# Design review: a minibinder for a putative helix-turn-helix protein from Nitrospinaceae

The binder covers a long, largely hydrophobic surface on a putative helix-turn-helix protein from Nitrospinaceae. This surface runs from a helix early in the target's chain, across a loop, and along a helical stretch near the C-terminus. All structures and outcomes here are model-based predictions, and none has been tested in an experiment.

Target sequence: MIEKIGNDIPGHEDSNQPKSVGGRLRYWRKLSSLRLVDLAATINVSQGSLSDLENDKSLPSATTLTGLCRKTDVNICWLLTGEGDMIKEKDAVDKDVSAFKEVVRLMSDNDFKRTVHRLVKIFERGTPTQKAQIKGFMAGVETD

Starting binder: SEEEEEQMPKDQLQVLIVKLTKKLKKFQEAIILATFLGGSFSEVEKQFKKARRAYRRLVRFAKKHGIKDELVDELIEIFKKLEKLFDELKAEQ

The 93-residue binder meets the target mainly through its first and third helices. Each round edits the parent sequence, meaning the best design so far, and is judged against it.

## Round 1: Glu4Asp

Binder Glu4, early in the first helix, rests against target Asn16. Glu4Asp may leave the binder about as potent as the parent sequence. The shorter acid gives up Asn16 and only grazes target Ser15, which suggests that this peripheral contact is worth little. The edit is not kept.

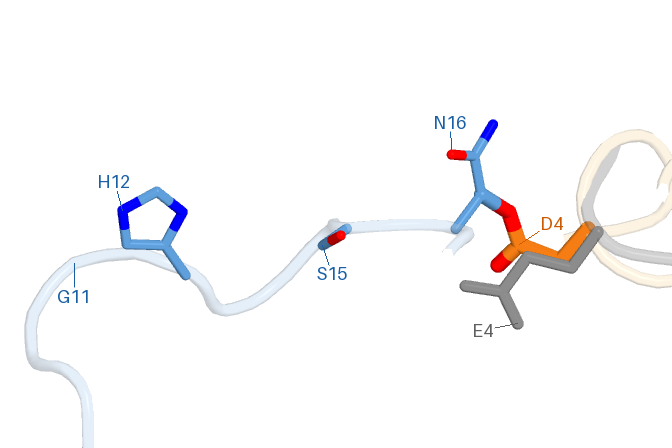
Glu4Asp near target Ser15 and Asn16, with the old side chain in gray, the new one in orange and target residues in blue. Here and below, any dashes link polar atoms that lie close in one sampled model; a bond that most other predictions lack is treated as absent in the text.

## Round 2: Val15Ile

Binder Val15, in the first helix, packs against target Leu31 and Ile87. By the model's reckoning, the Val15Ile variant is as good a binder as the parent sequence. Isoleucine keeps both partners and also reaches target Ser32 and Met86. The patch seems to have room for another carbon without rewarding it, and valine stays.

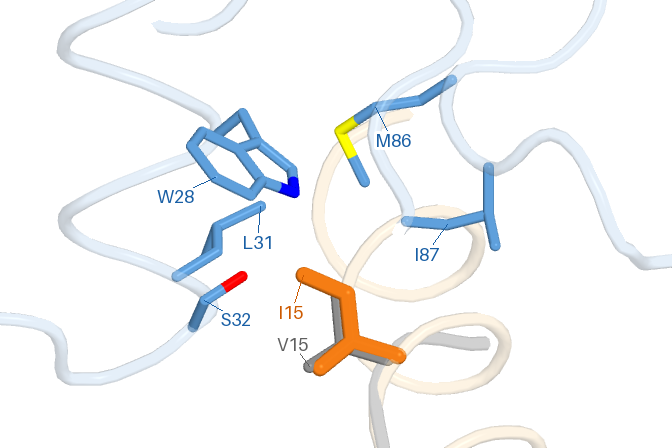
Val15Ile with target Trp28, Leu31, Ser32, Met86 and Ile87.

## Round 3: Glu4Phe, Gln14Arg, Lys22Arg and Glu74Asp

In the binder's first helix, Glu4 touches target Asn16, Gln14 brushes Ile87 and Lys90, and Lys22 forms a salt bridge with Glu89. In its third, Glu74 lies against target Val97 and pairs with Lys101. Predicted binding strength for the variant seems level with the parent sequence.

Phe4 finds no lasting partner, Arg14 settles against target Ile87 and Lys90, Arg22 pairs with Asp73, and Asp74 retains Val97 and the bridge to Lys101. Both charge-conserving edits preserve an ion pair, which may explain the tolerance, though gains and losses could also cancel. None is kept.

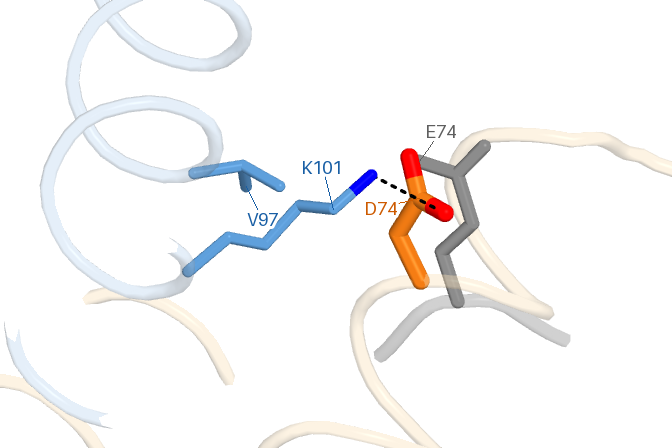
Glu74Asp with target Val97 and Lys101.

## Round 4: Lys22Arg

This round changes only binder Lys22, the partner of target Glu89. Versus the parent sequence, the Lys22Arg variant is probably an equally good binder. Arginine again bridges to target Asp73, which binder Val18 now also touches. Trading one acidic partner for another appears to be an even exchange, so lysine stays.

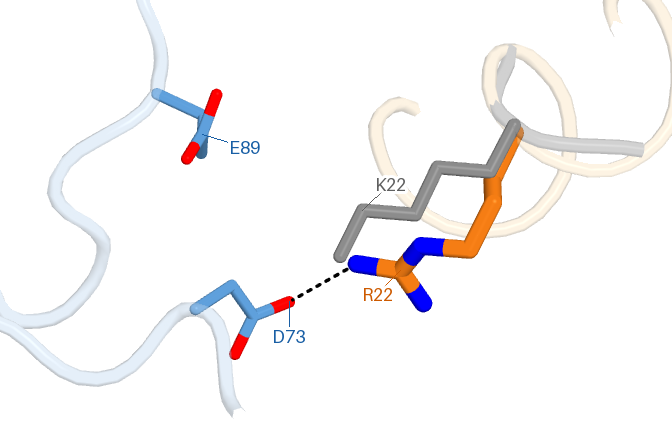
Lys22Arg with target Asp73 and Glu89.

## Round 5: Glu3Gln

Binder Glu3, near the N-terminus, has no persistent contact with the target. Following Glu3Gln, the modelled complex shows essentially unchanged binding. Glutamine makes no steady contact either, so the lost charge is probably too remote to matter. The parent sequence stands.

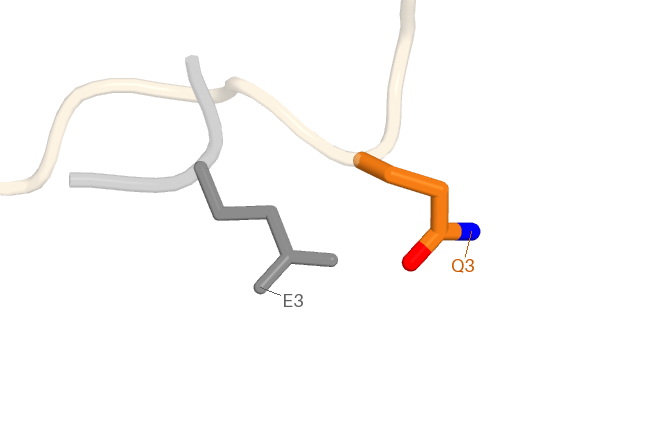
Glu3Gln, with the old binder laid onto the new pose and no target residue near enough to draw.

## Round 6: Ile78Leu

Binder Ile78, in the third helix, packs against target Val97, Phe100 and Lys101. Ile78Leu may leave the binder as potent as the parent sequence. Leucine keeps all three partners, while binder Gln28 gains a hydrogen bond to the backbone of target Phe100 and binder Glu74 leaves Val97. Either isomer seems to fill this space adequately, and isoleucine stays.

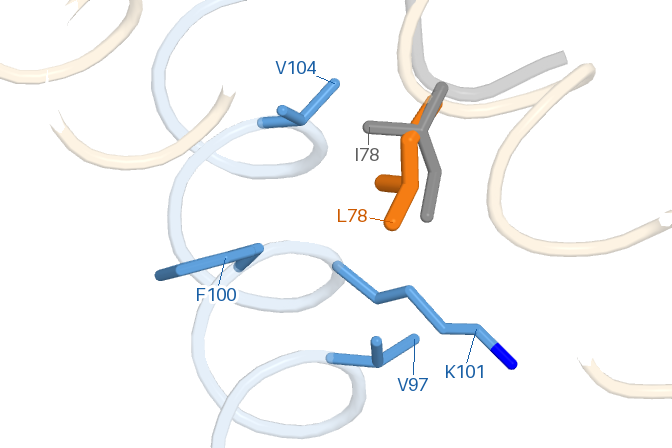
Ile78Leu with target Val97, Phe100, Lys101 and Val104.

## Round 7: Leu82Phe

Binder Leu82, one turn further along, touches only target Val104. By the model's reckoning, the Leu82Phe variant is a stronger binder than the parent sequence.

Phenylalanine spans target Phe100, Val103 and Val104. Elsewhere, binder Lys25 reaches target Asp96 and binder Glu74 loses Val97. The broad ring probably buries hydrophobic surface that leucine leaves uncovered. This variant becomes the parent sequence.

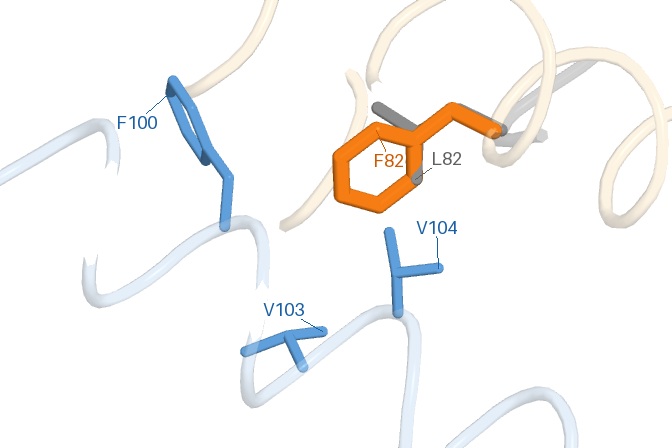
Leu82Phe with target Phe100, Val103 and Val104.

## Round 8: Lys19Ser, Thr21Gln, Thr35Gln and Ile78Trp

Binder Lys19 hydrogen-bonds to the backbone of target Ser32, Thr21 lies against Asp96 and Phe100, Thr35 touches Met107, and Ile78 covers Val97, Phe100 and Lys101. Predicted binding strength for the variant seems lower than for the parent sequence.

Ser19 falls out of contact. Gln21 trades target Phe100 for Val93 and hydrogen-bonds to Asp96, Gln35 adds a backbone hydrogen bond with His117, and Trp78 extends to Val104. Binder Glu74 loses its bridge to target Lys101, although binder Glu92 gains one to Lys113. The lost polar links or the bulk of tryptophan could outweigh the additions, but no single edit can be blamed. The set is dropped.

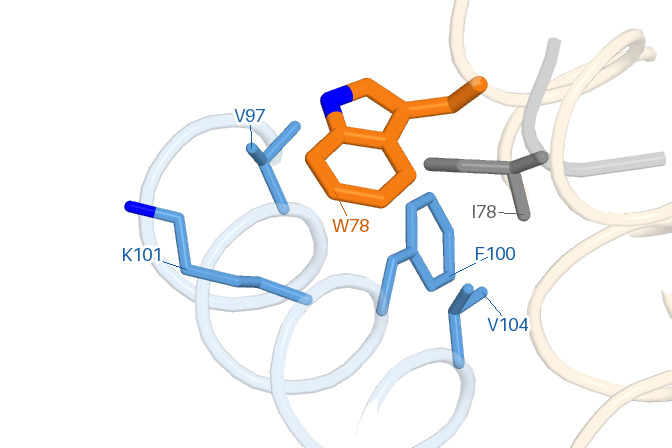
Ile78Trp with target Val97, Phe100, Lys101 and Val104.

## Round 9: Asp11Met

Binder Asp11, in the first helix, hydrogen-bonds to target Tyr27 and packs against that residue and Met86. Versus the parent sequence, the Asp11Met variant is probably the weaker binder. Methionine still touches Tyr27 but loses the hydrogen bond and Met86, while binder Val18 picks up target Ile87. A thioether is a poor substitute for a carboxylate as partner to the tyrosine hydroxyl, which likely explains the cost. Aspartate stays.

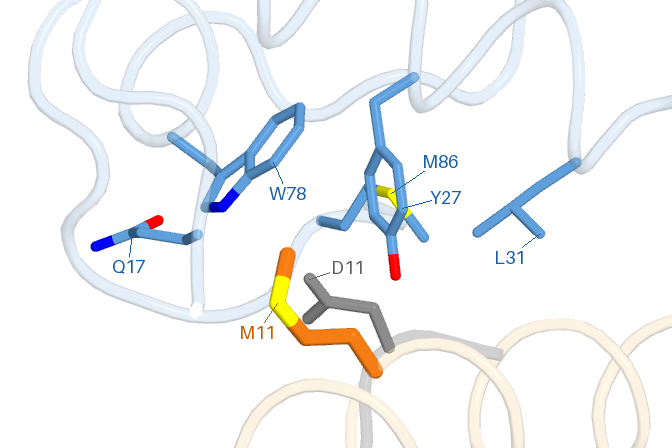
Asp11Met with target Gln17, Tyr27, Leu31, Trp78 and Met86.

## Round 10: Asp11Leu

Leucine now replaces the same binder aspartate beside target Tyr27 and Met86. Following Asp11Leu, the modelled complex shows impaired binding. Leucine touches only Met86, and a new hydrogen bond from binder Gln14 to target Asp85 evidently does not compensate. Both nonpolar replacements lose the bond to Tyr27, making it the likely common cause. The parent sequence stands.

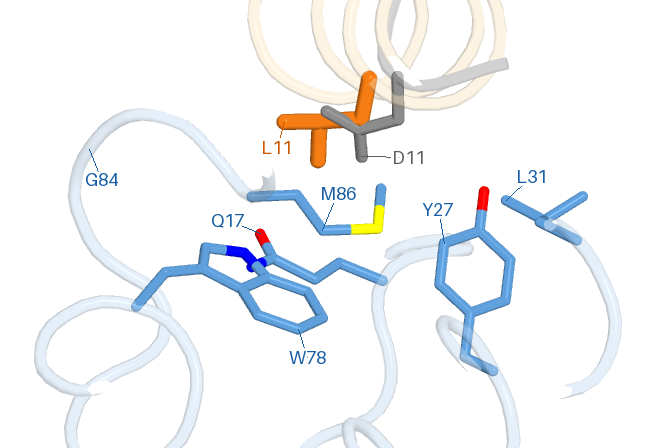
Asp11Leu with target Gln17, Tyr27, Leu31, Trp78 and Met86.

## Round 11: Gln14Ala, Val15Ile, Thr21Asn and Phe86Ala

Binder Gln14 touches target Ile87, Val15 touches Leu31 and Ile87, and Thr21 touches Asp96 and Phe100. Binder Phe86, in the third helix, has no stable target contact. Together, the edits may render the binder more potent than the parent sequence.

Ala14 adds target Glu89, Ile15 adds Ser32 and Met86, and Ala86 remains off the interface. Asn21 gains target Val93 and a hydrogen bond to Asp96 while keeping Phe100, which glutamine lost in round 8. Binder Ile17, Val18 and Leu71 reach target Glu89, Asp73 and Lys90 respectively, though binder Phe82 loses Val103.

The first helix may be seating more closely, but credit belongs to the group, and Val15Ile alone was neutral in an earlier background. All four edits enter the parent sequence.

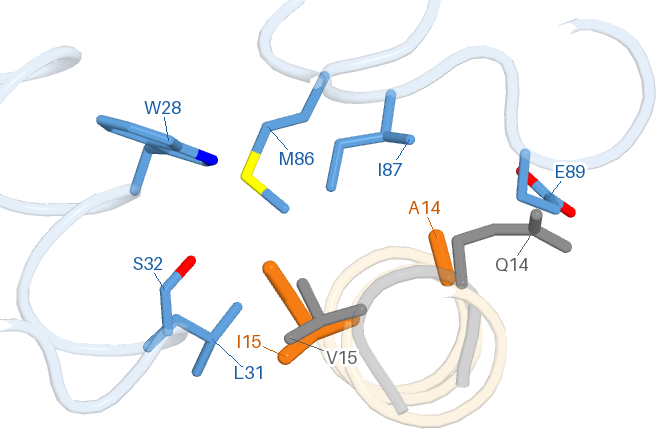
Val15Ile and Gln14Ala with target Trp28, Leu31, Ser32, Met86, Ile87 and Glu89.

## Round 12: Ala14Phe, Leu24Phe, Lys81Met and Glu88Asn

Binder Ala14 sits against target Ile87 and Glu89, Leu24 against Phe100, and Lys81 against Val104, while Glu88 skims Lys113. By the model's reckoning, the variant is a weaker binder than the parent sequence.

Phe14 exchanges target Glu89 for Lys90, Phe24 and Met81 keep their partners, and Asn88 loses contact. Binder Leu85 gains target Val104, but binder Ile17, Asn21 and Leu71 lose Glu89, Val93 and Lys90 respectively. A ring at position 14 might wedge this region apart, although the other edits could contribute. None is kept.

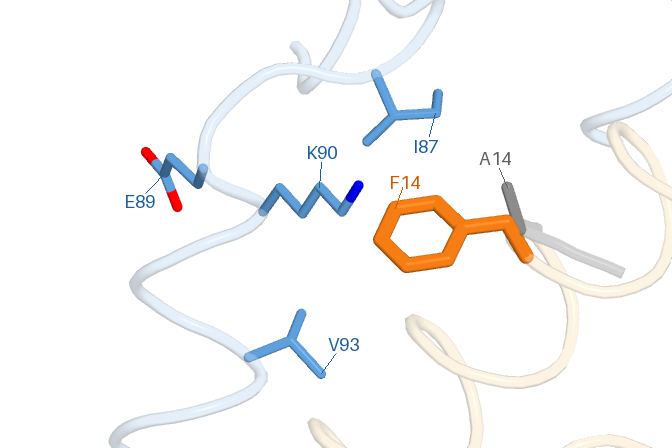
Ala14Phe with target Ile87, Glu89, Lys90 and Val93.

## Round 13: Ile32Ala

Binder Ile32, late in the first helix, only brushes target Val103. Predicted binding strength for the Ile32Ala variant seems level with the parent sequence. Alanine makes no lasting contact, implying that the original touch contributes little. Isoleucine stays.

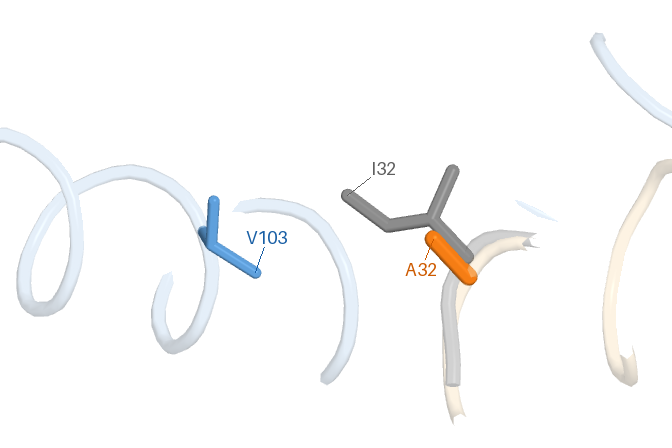
Ile32Ala with target Val103.

## Round 14: Val18Tyr, Thr35Val, Val59Ile and Phe82Leu

Binder Val18 touches target Asp73, Thr35 touches Met107, and Phe82 covers Phe100 and Val104. Binder Val59, in the second helix, is off the interface. Versus the parent sequence, the variant is probably a much weaker binder.

Tyr18 adds target Ile87, Val35 keeps Met107, Ile59 stays out of contact, and Leu82 loses Phe100. Binder Ala14 and Ile17 both leave target Glu89. Round 7 suggests that removing the ring at position 82 explains part of the drop, and crowding by tyrosine may add to it. The set is dropped.

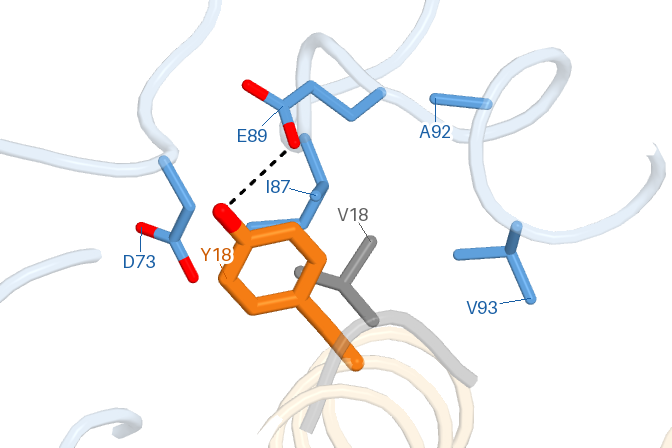
Val18Tyr with target Asp73, Ile87, Glu89, Ala92 and Val93.

## Round 15: Gln28Leu

Binder Gln28, in the first helix, lies against target Phe100 and Val103. Following Gln28Leu, the modelled complex shows impaired binding. Leucine keeps both partners, so the local contacts do not explain the result. Further away, binder Ala14 and Ile17 lose target Glu89, and binder Asn21 loses Phe100, perhaps because the branched side chain shifts the helix. Glutamine stays.

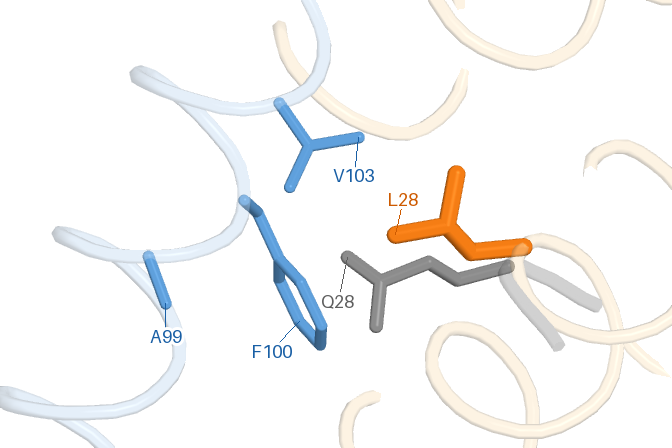
Gln28Leu with target Ala99, Phe100 and Val103.

## Round 16: Glu5Leu, Gln7Met, Leu37Tyr and Leu71Phe

Binder Glu5 grazes target Asp14, Gln7 grazes Gln17 and Asp85, and Leu37, in a loop, grazes Val120. Binder Leu71, in the third helix, packs against target Glu89, Lys90 and Val93. The edits may render the binder far less potent than the parent sequence.

The variant has no reliably predicted binding position, so its contacts cannot be read. Leu71 is the most engaged of the four, making crowding there plausible but unproven. None is kept.

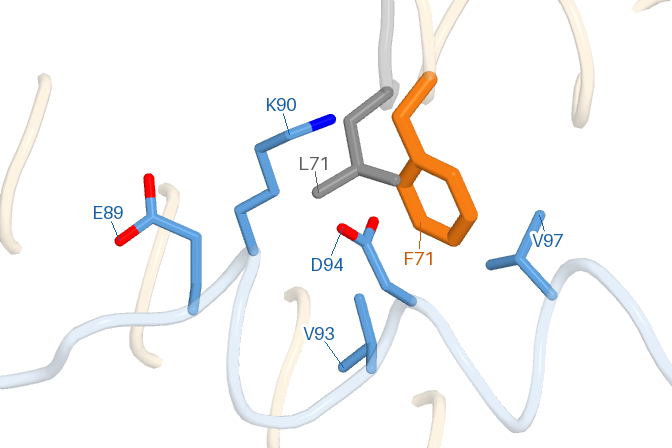
Leu71Phe, with the variant laid onto the earlier design's pose, beside target Glu89, Lys90, Val93, Asp94 and Val97.

## Round 17: Gln7Asn

Binder Gln7 lightly touches target Gln17 and Asp85. By the model's reckoning, the Gln7Asn variant is as good a binder as the parent sequence. The shorter amide brushes only Gln17, so the reach to Asp85 appears dispensable. The edit is not kept.

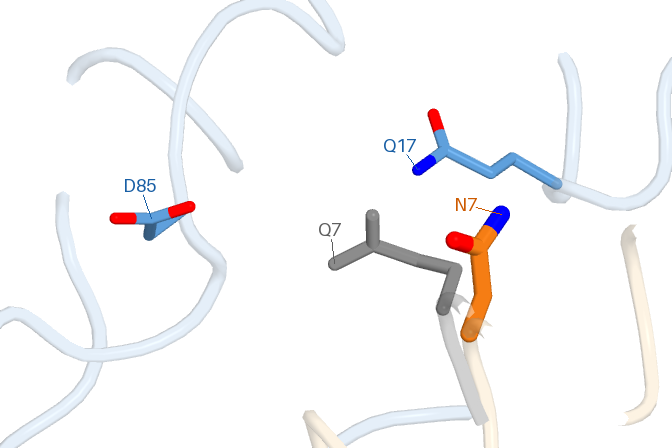
Gln7Asn with target Gln17 and Asp85.

## The resulting design

The best design comes from round 11 and carries Gln14Ala, Val15Ile, Thr21Asn, Leu82Phe and Phe86Ala. It is predicted to bind far better than the starting binder, with a confidently modelled interface.

Final binder: SEEEEEQMPKDQLAILIVKLNKKLKKFQEAIILATFLGGSFSEVEKQFKKARRAYRRLVRFAKKHGIKDELVDELIEIFKKFEKLADELKAEQ

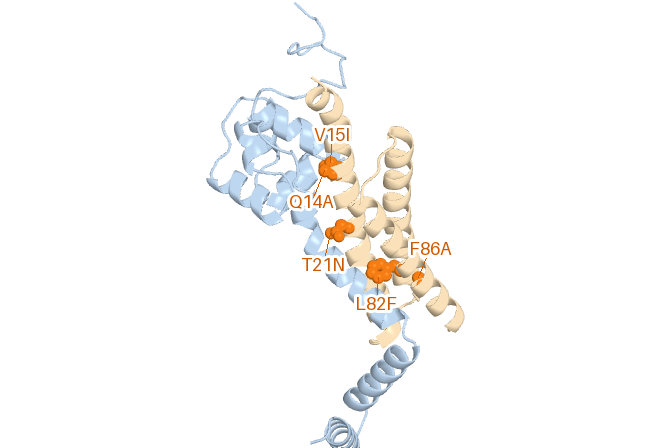
The whole final complex, with the target in pale blue, the binder in pale orange and side chains that differ from the start as orange spheres.

## What this target wants from a binder

The predictions favor hydrophobic coverage of target Val97, Phe100 and Val104, with phenylalanine at binder position 82 and isoleucine or leucine at 78. Binder Leu24 and Gln28 also flank target Phe100, while Thr35, Phe36 and Leu85 cover Met107. At the other end, valine or isoleucine at binder position 15 suits target Leu31 and Ile87.

The models also favor specific polar partners, most clearly binder Asp11 for target Tyr27. Alanine at binder position 14 and an Asn21 bonded to target Asp96 are supported only as part of a group. Binder Lys19 and Glu74 make polar links to target Ser32 and Lys101 that seem worth preserving. Edits at binder positions 3, 4, 7, 22 and 32 make little predicted difference in the forms tried.

The predictions argue against nonpolar replacements at binder position 11 and against leucine at 28. New aromatic rings at 14, 18, 24, 37, 71 and 78 appear only in combinations predicted to bind more weakly, so they warrant caution, although none is tested alone.